User: The target is a DUF3775 domain-containing protein from Pseudomonadota.

Target sequence: MAAVTHVCTIEHVAKMLDEDLEMLEAIAENDDNLSYGAIISIYTGSEEGITALTNDGIGELKDMLHDARRSPDAWHSFLKDFVADPDIIARVKENGPR

Starting nanobody, numbered sequentially: QVQLVESGGGLVQAGGSLRLSCAASGRTFSIYATGWFRQAPGKEREFVAAIRKIRGNTYYADSVKGRFTISRDNAKNTVYLQMNSLKPEDTAVYYCAALERYRKVHREESYDYWGQGTQVTVSS

This is the structural model for those sequences.
């Protein structure tokens, strides 16, 4: 496992990838979706932690989303399996794949 | 088609180590990930570890994190499972499997090809 020297907050990753932030948060919330060491939780005291991703985690998201967008069937399957939250899925389906 | 052959199983004492190999042949360019599952007698087959082909991202079941390491040798089309600090509870038939799409690696239903399995027995 490579040493981690830089991380990006998930909010910044959503802007970088031009992706829906709540969708990315849903993906990150389930540890099974991303590889070991892809996600870092940053605690700032009494607040809930801030989710950040390593370069490996960002690359993994890119690969996941690229494959998911190969067809409408792949996109719908991806949303069910990796996002799961019906409110987020409904919103994202209304916008269509990008 | 893809064929998978496991090797490296055997009998080892608790605390010991084994390295399993999964050699792939055929249309190996179509593989997105390779995973290891195990099945103990009377139990359902369970996920152990997986590695994705493109970036080498790794995934582990909670029960093996820190003890098992999955890796790959692209030149040999072979995936390895290094198993350290083995426990009697790790006794099972270990299967390698490969999937051809970006699907969840923890689900056995995601996998398109399966090997025949190799027995690992960990004695007290």
């Amino acid at each position: 496992m490579a040493a981690v020297t830089h991380v990006c907050t998930i909010e910044h990753v959503a802007k970088m990838l031009d992706e829906d932030l709540e969708m990315l948060e849903a993906i990150a919330e389930n540890d099974d979706n991303l590889s070991y060491g892809a996600i870092i939780s940053i605690y700032t005291g009494s607040e809930e932690g801030i989710t950040a991703l390593t370069n490996d985690g960002i690359g993994e998201l890119k690969d996941m989303l690229h494959d998911a967008r190969r067809s409408p069937d792949a996109w719908h399957s991806f949303l069910k399996d990796f996002v799961a939250d019906p409110d987020i899925i409904a919103r994202v389906k209304e916008n269509g794949p990008r | 088609q893809v064929q998978l052959v496991e090797s490296g199983g055997g009998l080892v004492q608790a605390g010991g180590s084994l390295r399993l190999s999964c050699a792939a042949s055929g249309r190996t360019f179509s593989i997105y990930a390779t995973g290891w599952f195990r099945q103990a007698p009377g139990k359902e087959r369970e996920f152990v570890a997986a590695i994705r082909k493109i970036r080498g991202n790794t995934y582990y079941a909670d029960s093996v994190k820190g003890r098992f390491t999955i890796s790959r040798d692209n030149a040999k089309n072979t995936v390895y499972l290094q198993m350290n600090s083995l426990k009697p509870e790790d006794t099972a038939v270990y299967y390698c499997a490969a999937l051809e799409r970006y699907r969840k690696v923890h689900r056995e239903e995601s996998y398109d090809y399966w090997g025949q399995g190799t027995q690992v027995t960990v004695s007290s």

Model: The structures and effects discussed here all come from computational predictions of the interface, not from measurements.

User: In the binder's CDR2, Thr58 forms a backbone-to-backbone hydrogen bond with target Tyr36. Might the p.Thr58Arg variant be expected to bind more poorly?

Model: No, it should bind far better, and it becomes the running best. Arg58 makes the same backbone bond and shows no new contact, so the contacts leave the gain unexplained.

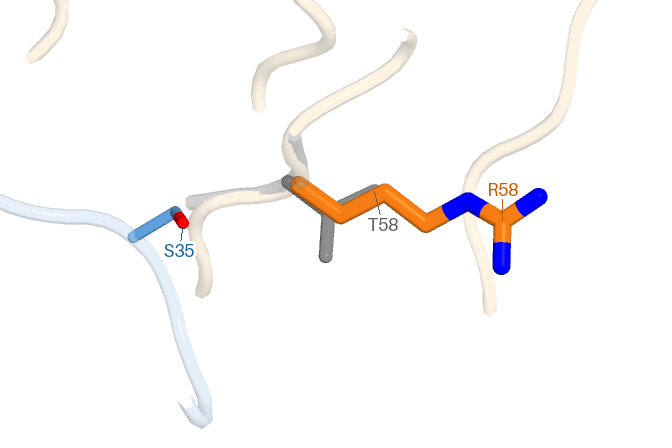
The p.Thr58Arg mutation near target Ser35, with the old side chain gray, the new one orange and the target blue. In every panel, a dashed line is a polar contact in that particular model; only those that persist from model to model count as bonds in the text.

User: Binder Asn57 hydrogen-bonds to target Ser35 and rests against it and Glu60. Would p.Asn57Gly likely compromise the binder's hold?

Model: Yes, the hold probably weakens. Gly57 only grazes Ser35. Elsewhere, binder Tyr32 and the Tyr102 backbone gain contacts with target Asp67, while Tyr102 leaves target Phe82. Glycine has no side chain to bond or pack with, which plausibly accounts for the loss.

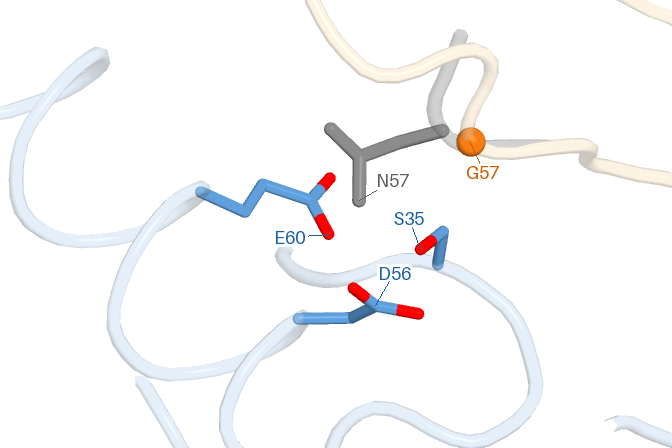
The p.Asn57Gly mutation with target Ser35, Asp56 and Glu60.

User: I only have budget for variants predicted to improve binding. Does p.Arg58Ser, at the backbone link to target Tyr36, qualify?

Model: It doesn't; predicted binding falls sharply. Ser58 retains the link, so that bond alone cannot be what separates these variants.

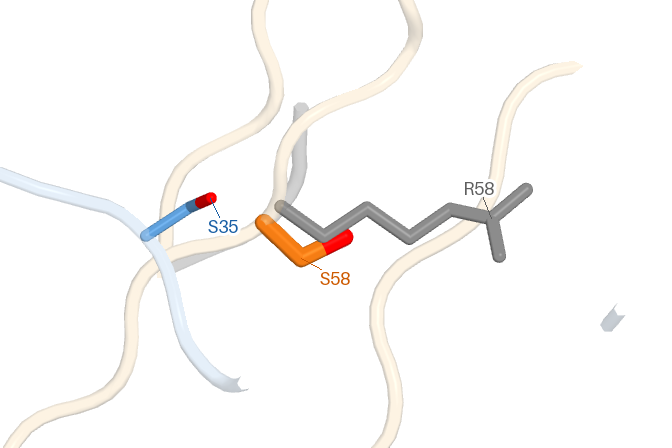
The p.Arg58Ser mutation beside target Ser35.

User: Next to Arg58 and its backbone bond, binder Tyr59 lies against target Leu34 and Ser35 and hydrogen-bonds to Glu60. Predict which way p.Arg58Glu + p.Tyr59Ile shifts affinity.

Model: Downward; affinity likely drops a long way, and no reliable complex emerges. Isoleucine cannot hydrogen-bond to Glu60, and glutamate brings negative charge toward an acidic surface. Either could be responsible.

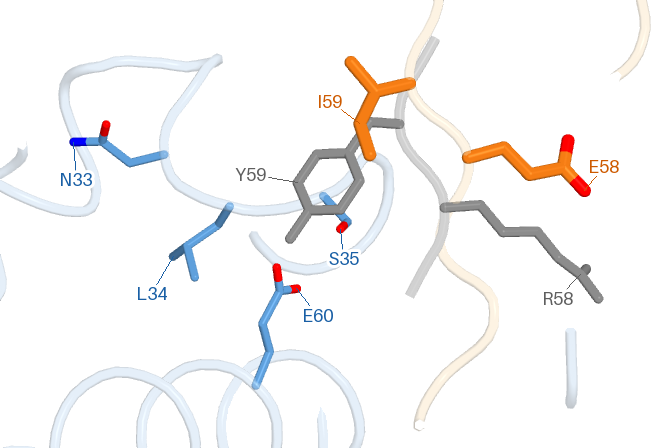
The p.Arg58Glu + p.Tyr59Ile mutations with target Asn33, Leu34, Ser35 and Glu60.

User: Tell me plainly whether p.Arg58Val, again at the bond to target Tyr36, is predicted to help or harm binding.

Model: Neither, really, so Arg58 stays. Val58 keeps the backbone bond, and its similar showing suggests that positive charge is not required here. The contacts don't reveal why arginine and valine both outdo threonine and serine.

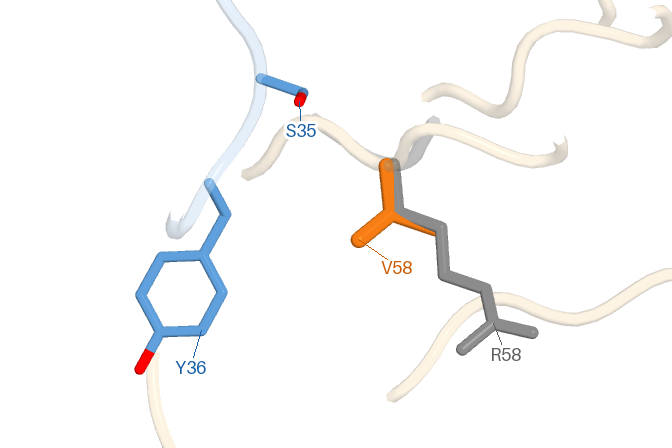
The p.Arg58Val mutation with target Ser35 and Tyr36.

User: Binder Arg55 packs against target Gly59 and Asp63, hydrogen-bonding to the former's backbone and forming a salt bridge with the latter. In CDR3, Tyr102 covers target Asp63, Met64, Asp67 and Phe82. Can you tell me whether p.Arg55Ser + p.Tyr102Ala damages the interface?

Model: Yes, binding likely suffers badly, and the binder's placement becomes uncertain. Serine cannot form the salt bridge, and alanine is too small to replace the ring, but the blame cannot be divided between them.

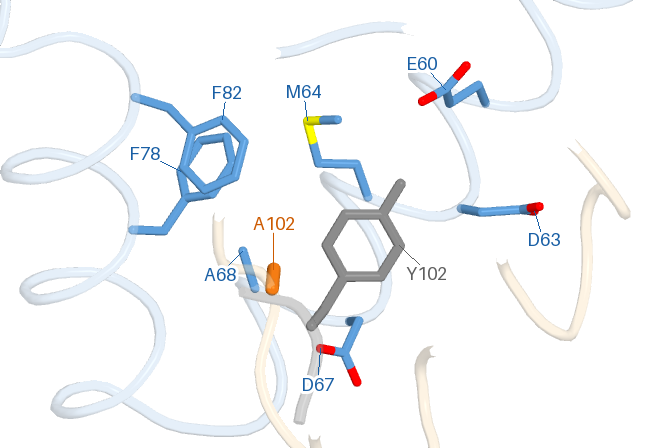
The p.Tyr102Ala mutation with target Asp63, Met64, Asp67 and Phe82 among its neighbors.

User: Binder His106 sits against target Asp32 and hydrogen-bonds to its backbone, while Arg55 engages target Gly59 and Asp63. Might p.Arg55Asn + p.His106Asn be expected to bind more poorly?

Model: Yes, much poorer binding is expected, with no trustworthy arrangement of the pair. Asparagine lacks arginine's reach and charge, though losing the histidine ring may matter too.

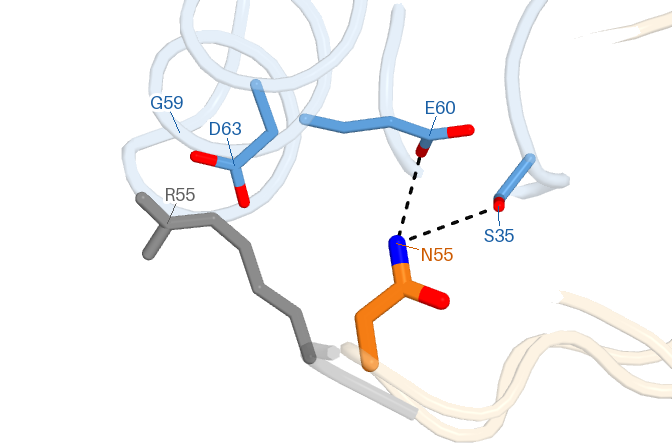
The p.Arg55Asn mutation with target Ser35, Gly59, Glu60 and Asp63.

User: Binder Lys104 hydrogen-bonds to target Asn33 and the Asp81 backbone, and leans on Phe82. Would p.Lys104Arg likely compromise the hold?

Model: Yes, it likely loosens. Arg104 still bonds to Asn33 and packs against Asp81 and Phe82, but the backbone bond is gone. The charge is unchanged, so lysine's compact tip may simply fit this site better.

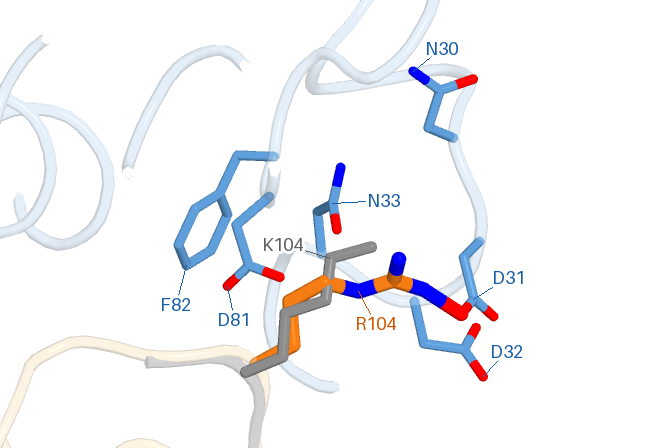
The p.Lys104Arg mutation among target residues including Asn33, Asp81 and Phe82.

User: Binder Ile54 only brushes target Asp63. Does p.Ile54Thr earn a place in my budget for predicted improvements?

Model: It doesn't; computed binding is flat, and Ile54 stays. Thr54 touches Asp63 just as lightly, suggesting that a small branched side chain can be polar or nonpolar here.

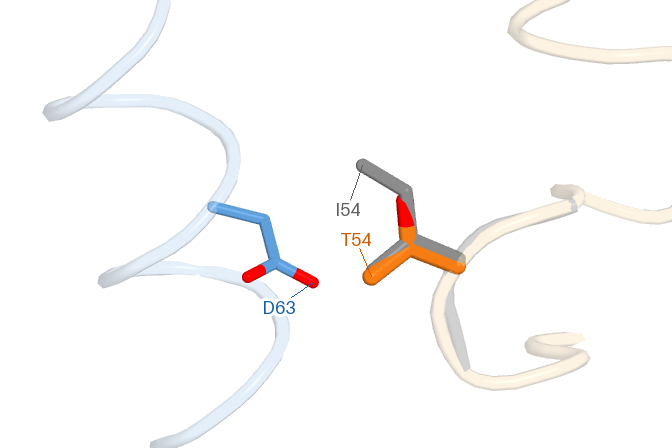
The p.Ile54Thr mutation near target Asp63.

User: Binder Arg103 has only glancing contact with target Phe82. Predict the direction in which p.Arg103Leu moves affinity.

Model: Neither direction; affinity is likely about the same, so Arg103 remains. Leu103 scarcely meets Phe82 either, and binder Tyr102 loses its packing there. Position 103 seems too peripheral for a hydrophobic side chain to pay off.

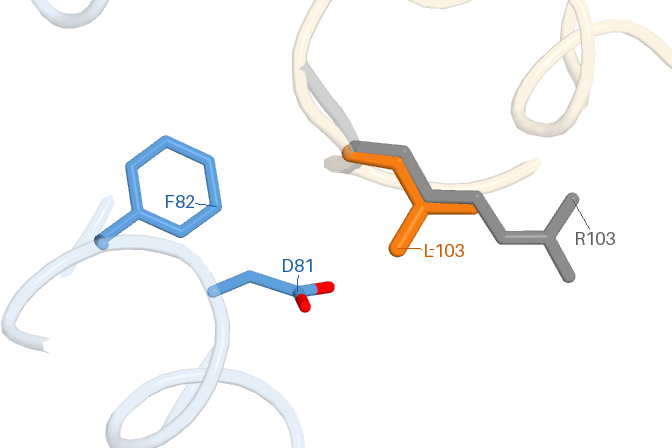
The p.Arg103Leu mutation with target Asp81 and Phe82.

User: Tell me plainly whether p.Arg55Trp, replacing the partner of target Gly59 and Asp63, should help or harm binding.

Model: It should harm it greatly; the binder finds no convincing position. This time the mutation at 55 stands alone. Tryptophan is large but rigid and neutral, so the site probably needs arginine's flexible reach and positive charge.

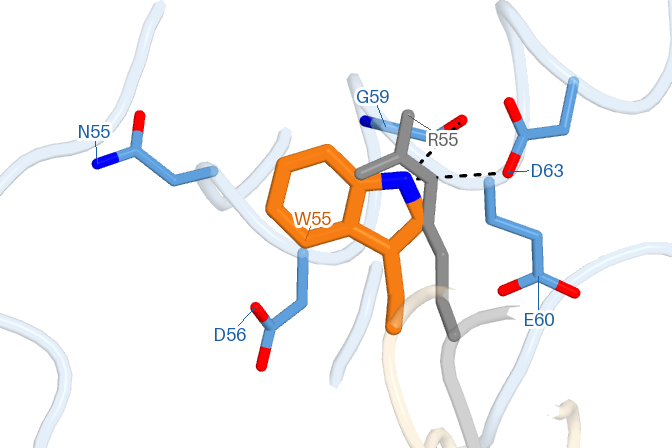
The p.Arg55Trp mutation among target residues including Gly59, Glu60 and Asp63.

User: Binder Arg58 pairs with the target's Tyr36 backbone, and Tyr59 meets target Leu34, Ser35 and Glu60. Would you be able to say whether p.Arg58Lys + p.Tyr59Trp damages the interface?

Model: Yes, binding likely suffers severely, and the modelled complex is unreliable. Lysine preserves the charge, while tryptophan could crowd the space by Leu34 and Ser35. That is only a guess, since neither mutation appears alone.

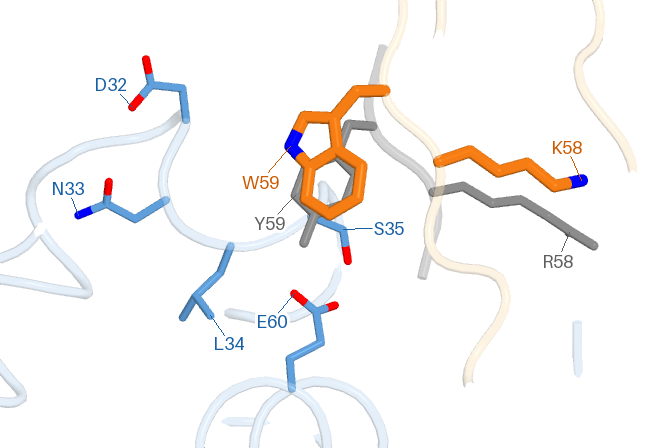
The p.Arg58Lys + p.Tyr59Trp mutations with target residues including Leu34, Ser35 and Glu60.

User: Back to binder Ile54 and its light touch on target Asp63. Might p.Ile54Tyr be expected to bind more poorly?

Model: Yes, far more poorly by prediction, with no clear docking. As threonine is tolerated, the trouble is probably bulk, perhaps disturbing the loop that carries Arg55. Little contact need not mean room to spare.

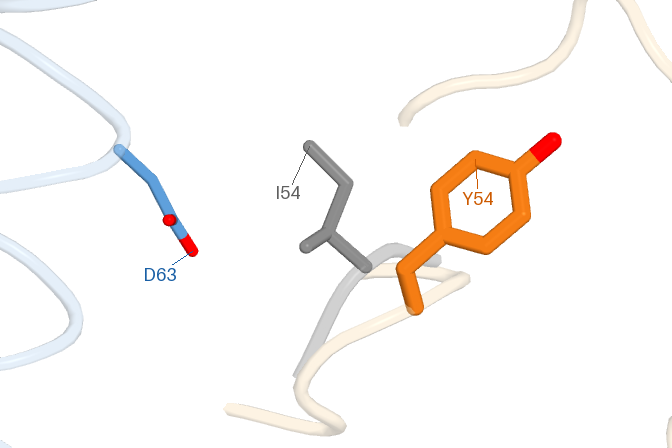
The p.Ile54Tyr mutation near target Asp63.

User: Would p.Lys104His, where the lysine reaches target Asn33, Asp81 and Phe82, likely compromise the hold?

Model: Yes, likely by a wide margin, and no dependable binding mode remains. Histidine is shorter and mostly uncharged, so it probably cannot replace lysine's amino group between Asn33 and the Asp81 backbone.

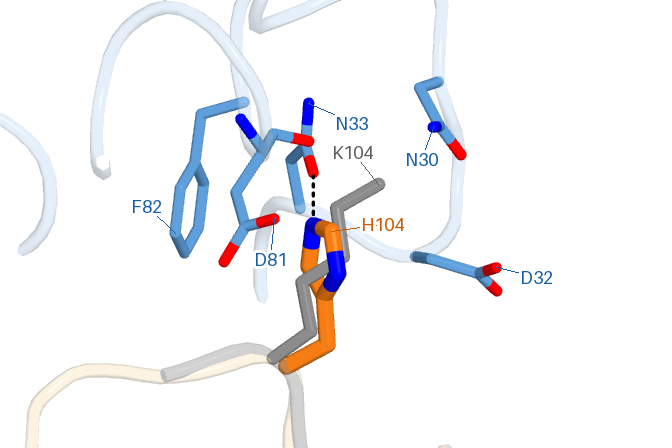
The p.Lys104His mutation among target residues including Asn33, Asp81 and Phe82.

User: In CDR1, binder Tyr32 hydrogen-bonds to target Asp67, while Lys104 has the contacts just described. With funds only for predicted gains, does p.Tyr32Ile + p.Lys104Glu qualify?

Model: It doesn't; expected binding drops steeply, and the complex is poorly defined. Glutamate puts negative charge near target Asp32 and Asp81, and isoleucine has no hydroxyl for Asp67. The other results at 104 make glutamate a suspect, but the effects are not separated.

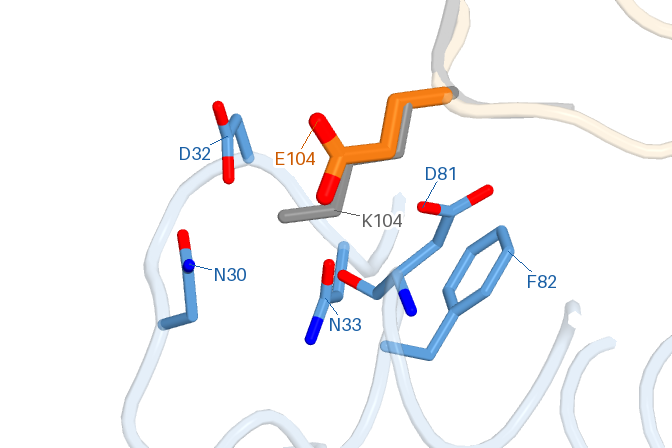
The p.Lys104Glu mutation, overlaid on the earlier design's pose, with target residues including Asp32, Asn33, Asp81 and Phe82.

User: Binder Tyr59 rests on target Leu34 and Ser35 and bonds to Glu60. Predict how p.Tyr59His shifts affinity.

Model: Upward; affinity likely rises, and this becomes the running best. His59 keeps those contacts, while binder Ile54 now packs against target Asp63 and binder Asn57 gains a hydrogen bond to the target's Asp56 backbone. The smaller polar ring may let CDR2 settle closer.

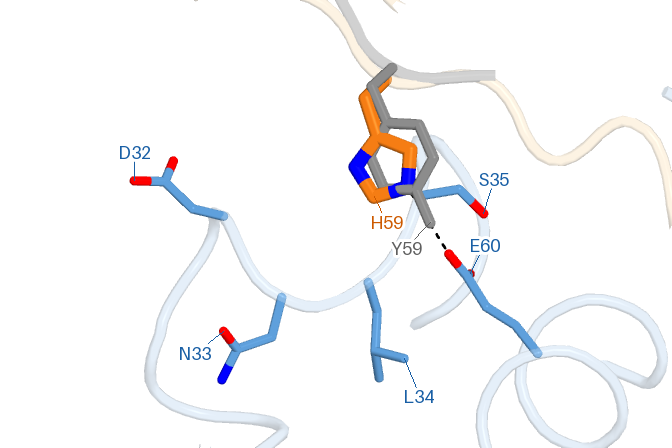
The p.Tyr59His mutation with target residues including Leu34, Ser35 and Glu60.

User: In the binder's CDR3, Arg107 forms a salt bridge with target Asp81, and Ser110 has no lasting target contact. Plainly, is p.Arg107Lys + p.Ser110Asn predicted to help or harm?

Model: It is predicted to help, and both mutations join the running best. Neither new residue contacts the target consistently, and the salt bridge disappears. The contacts offer no explanation, though an effect on loop shape is possible.

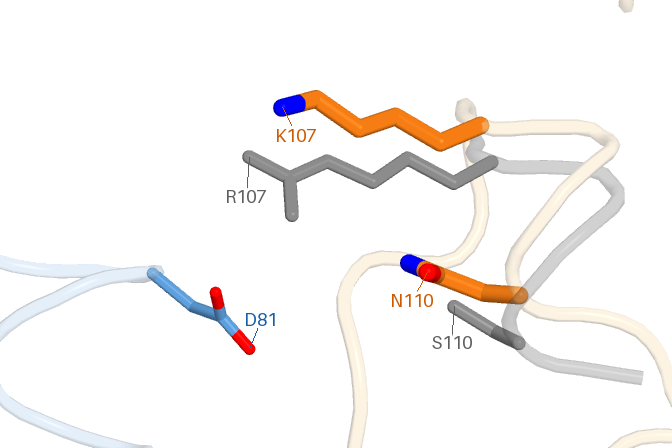
The p.Arg107Lys + p.Ser110Asn mutations with target Asp81.

User: Binder Arg101 has no persistent target contact in the running best. Can you tell me whether p.Arg101Gln damages the interface?

Model: No, binding likely holds at about the same level, and Arg101 is kept. Gln101 makes no regular contact either, so charge here seems to matter little.

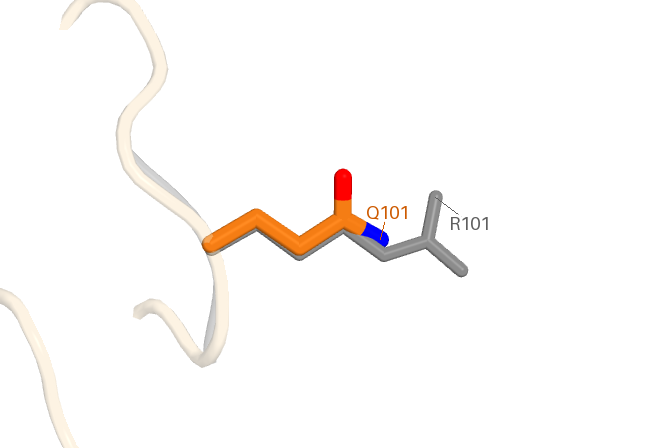
The p.Arg101Gln mutation, with no target residue near enough to be drawn.

User: Binder Lys107 has no stable partner on the target. Might p.Lys107Arg be expected to bind more poorly?

Model: No, binding should be similar, so Lys107 stays. Arg107 restores the salt bridge with target Asp81 to no evident benefit. Since this reversal keeps Asn110, it suggests that the earlier gain comes mainly from p.Ser110Asn.

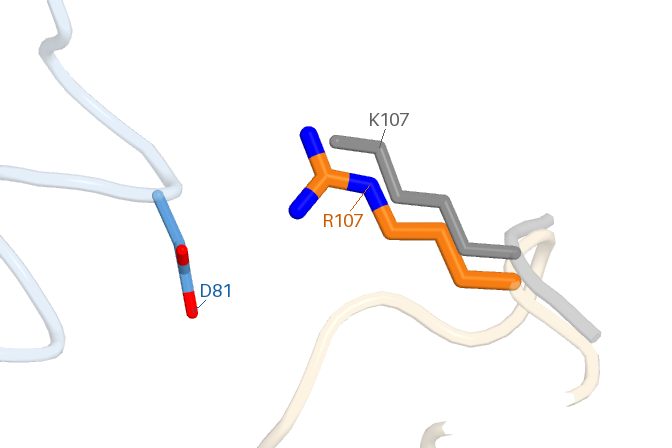
The p.Lys107Arg mutation with target Asp81.

User: Which design is best overall?

Model: The one carrying p.Thr58Arg + p.Tyr59His + p.Arg107Lys + p.Ser110Asn. It is predicted to bind far better than the start, with moderate confidence in the modelled interface.

Final sequence: QVQLVESGGGLVQAGGSLRLSCAASGRTFSIYATGWFRQAPGKEREFVAAIRKIRGNRHYADSVKGRFTISRDNAKNTVYLQMNSLKPEDTAVYYCAALERYRKVHKEENYDYWGQGTQVTVSS

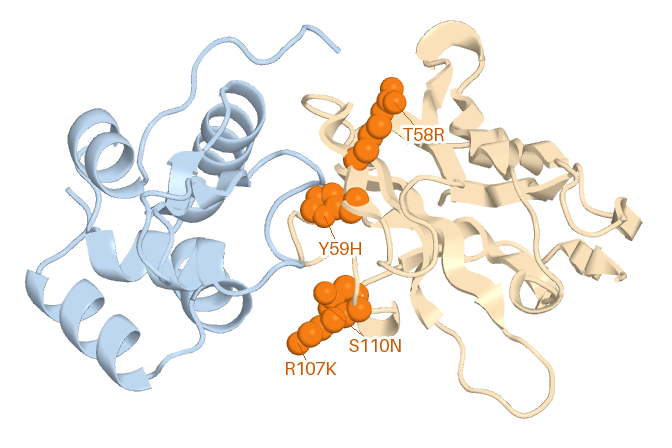
The final complex, with the target pale blue, the binder pale orange and side chains that differ from the start as orange spheres.

User: What does this target want from a binder?

Model: The predictions favor CDR2 and CDR3 side chains that closely fit a largely acidic surface. In CDR2, they favor Arg55 against target Gly59 and Asp63, Asn57 against Ser35 and Glu60, and histidine over tyrosine at 59, against Leu34, Ser35 and Glu60. Position 58 bonds to target Tyr36 through its backbone and does best with arginine or valine. The binder's framework residues Tyr60 and Lys65 also rest on Tyr36.

In CDR3, the clearest preference is for Lys104, bridging target Asn33 and the Asp81 backbone beside Phe82. Tyr102 spans the target's Asp63, Met64, Asp67 and Phe82, and His106 meets target Asp32; both look worth keeping, though neither is changed alone. Asn110 appears to help indirectly, while binder positions 101, 103 and 107 tolerate the substitutions tried.

The predictions argue against a bulky ring at 54, glycine at 57, serine or threonine at 58, and replacing Arg55 or Lys104, even when the charge at 104 is preserved.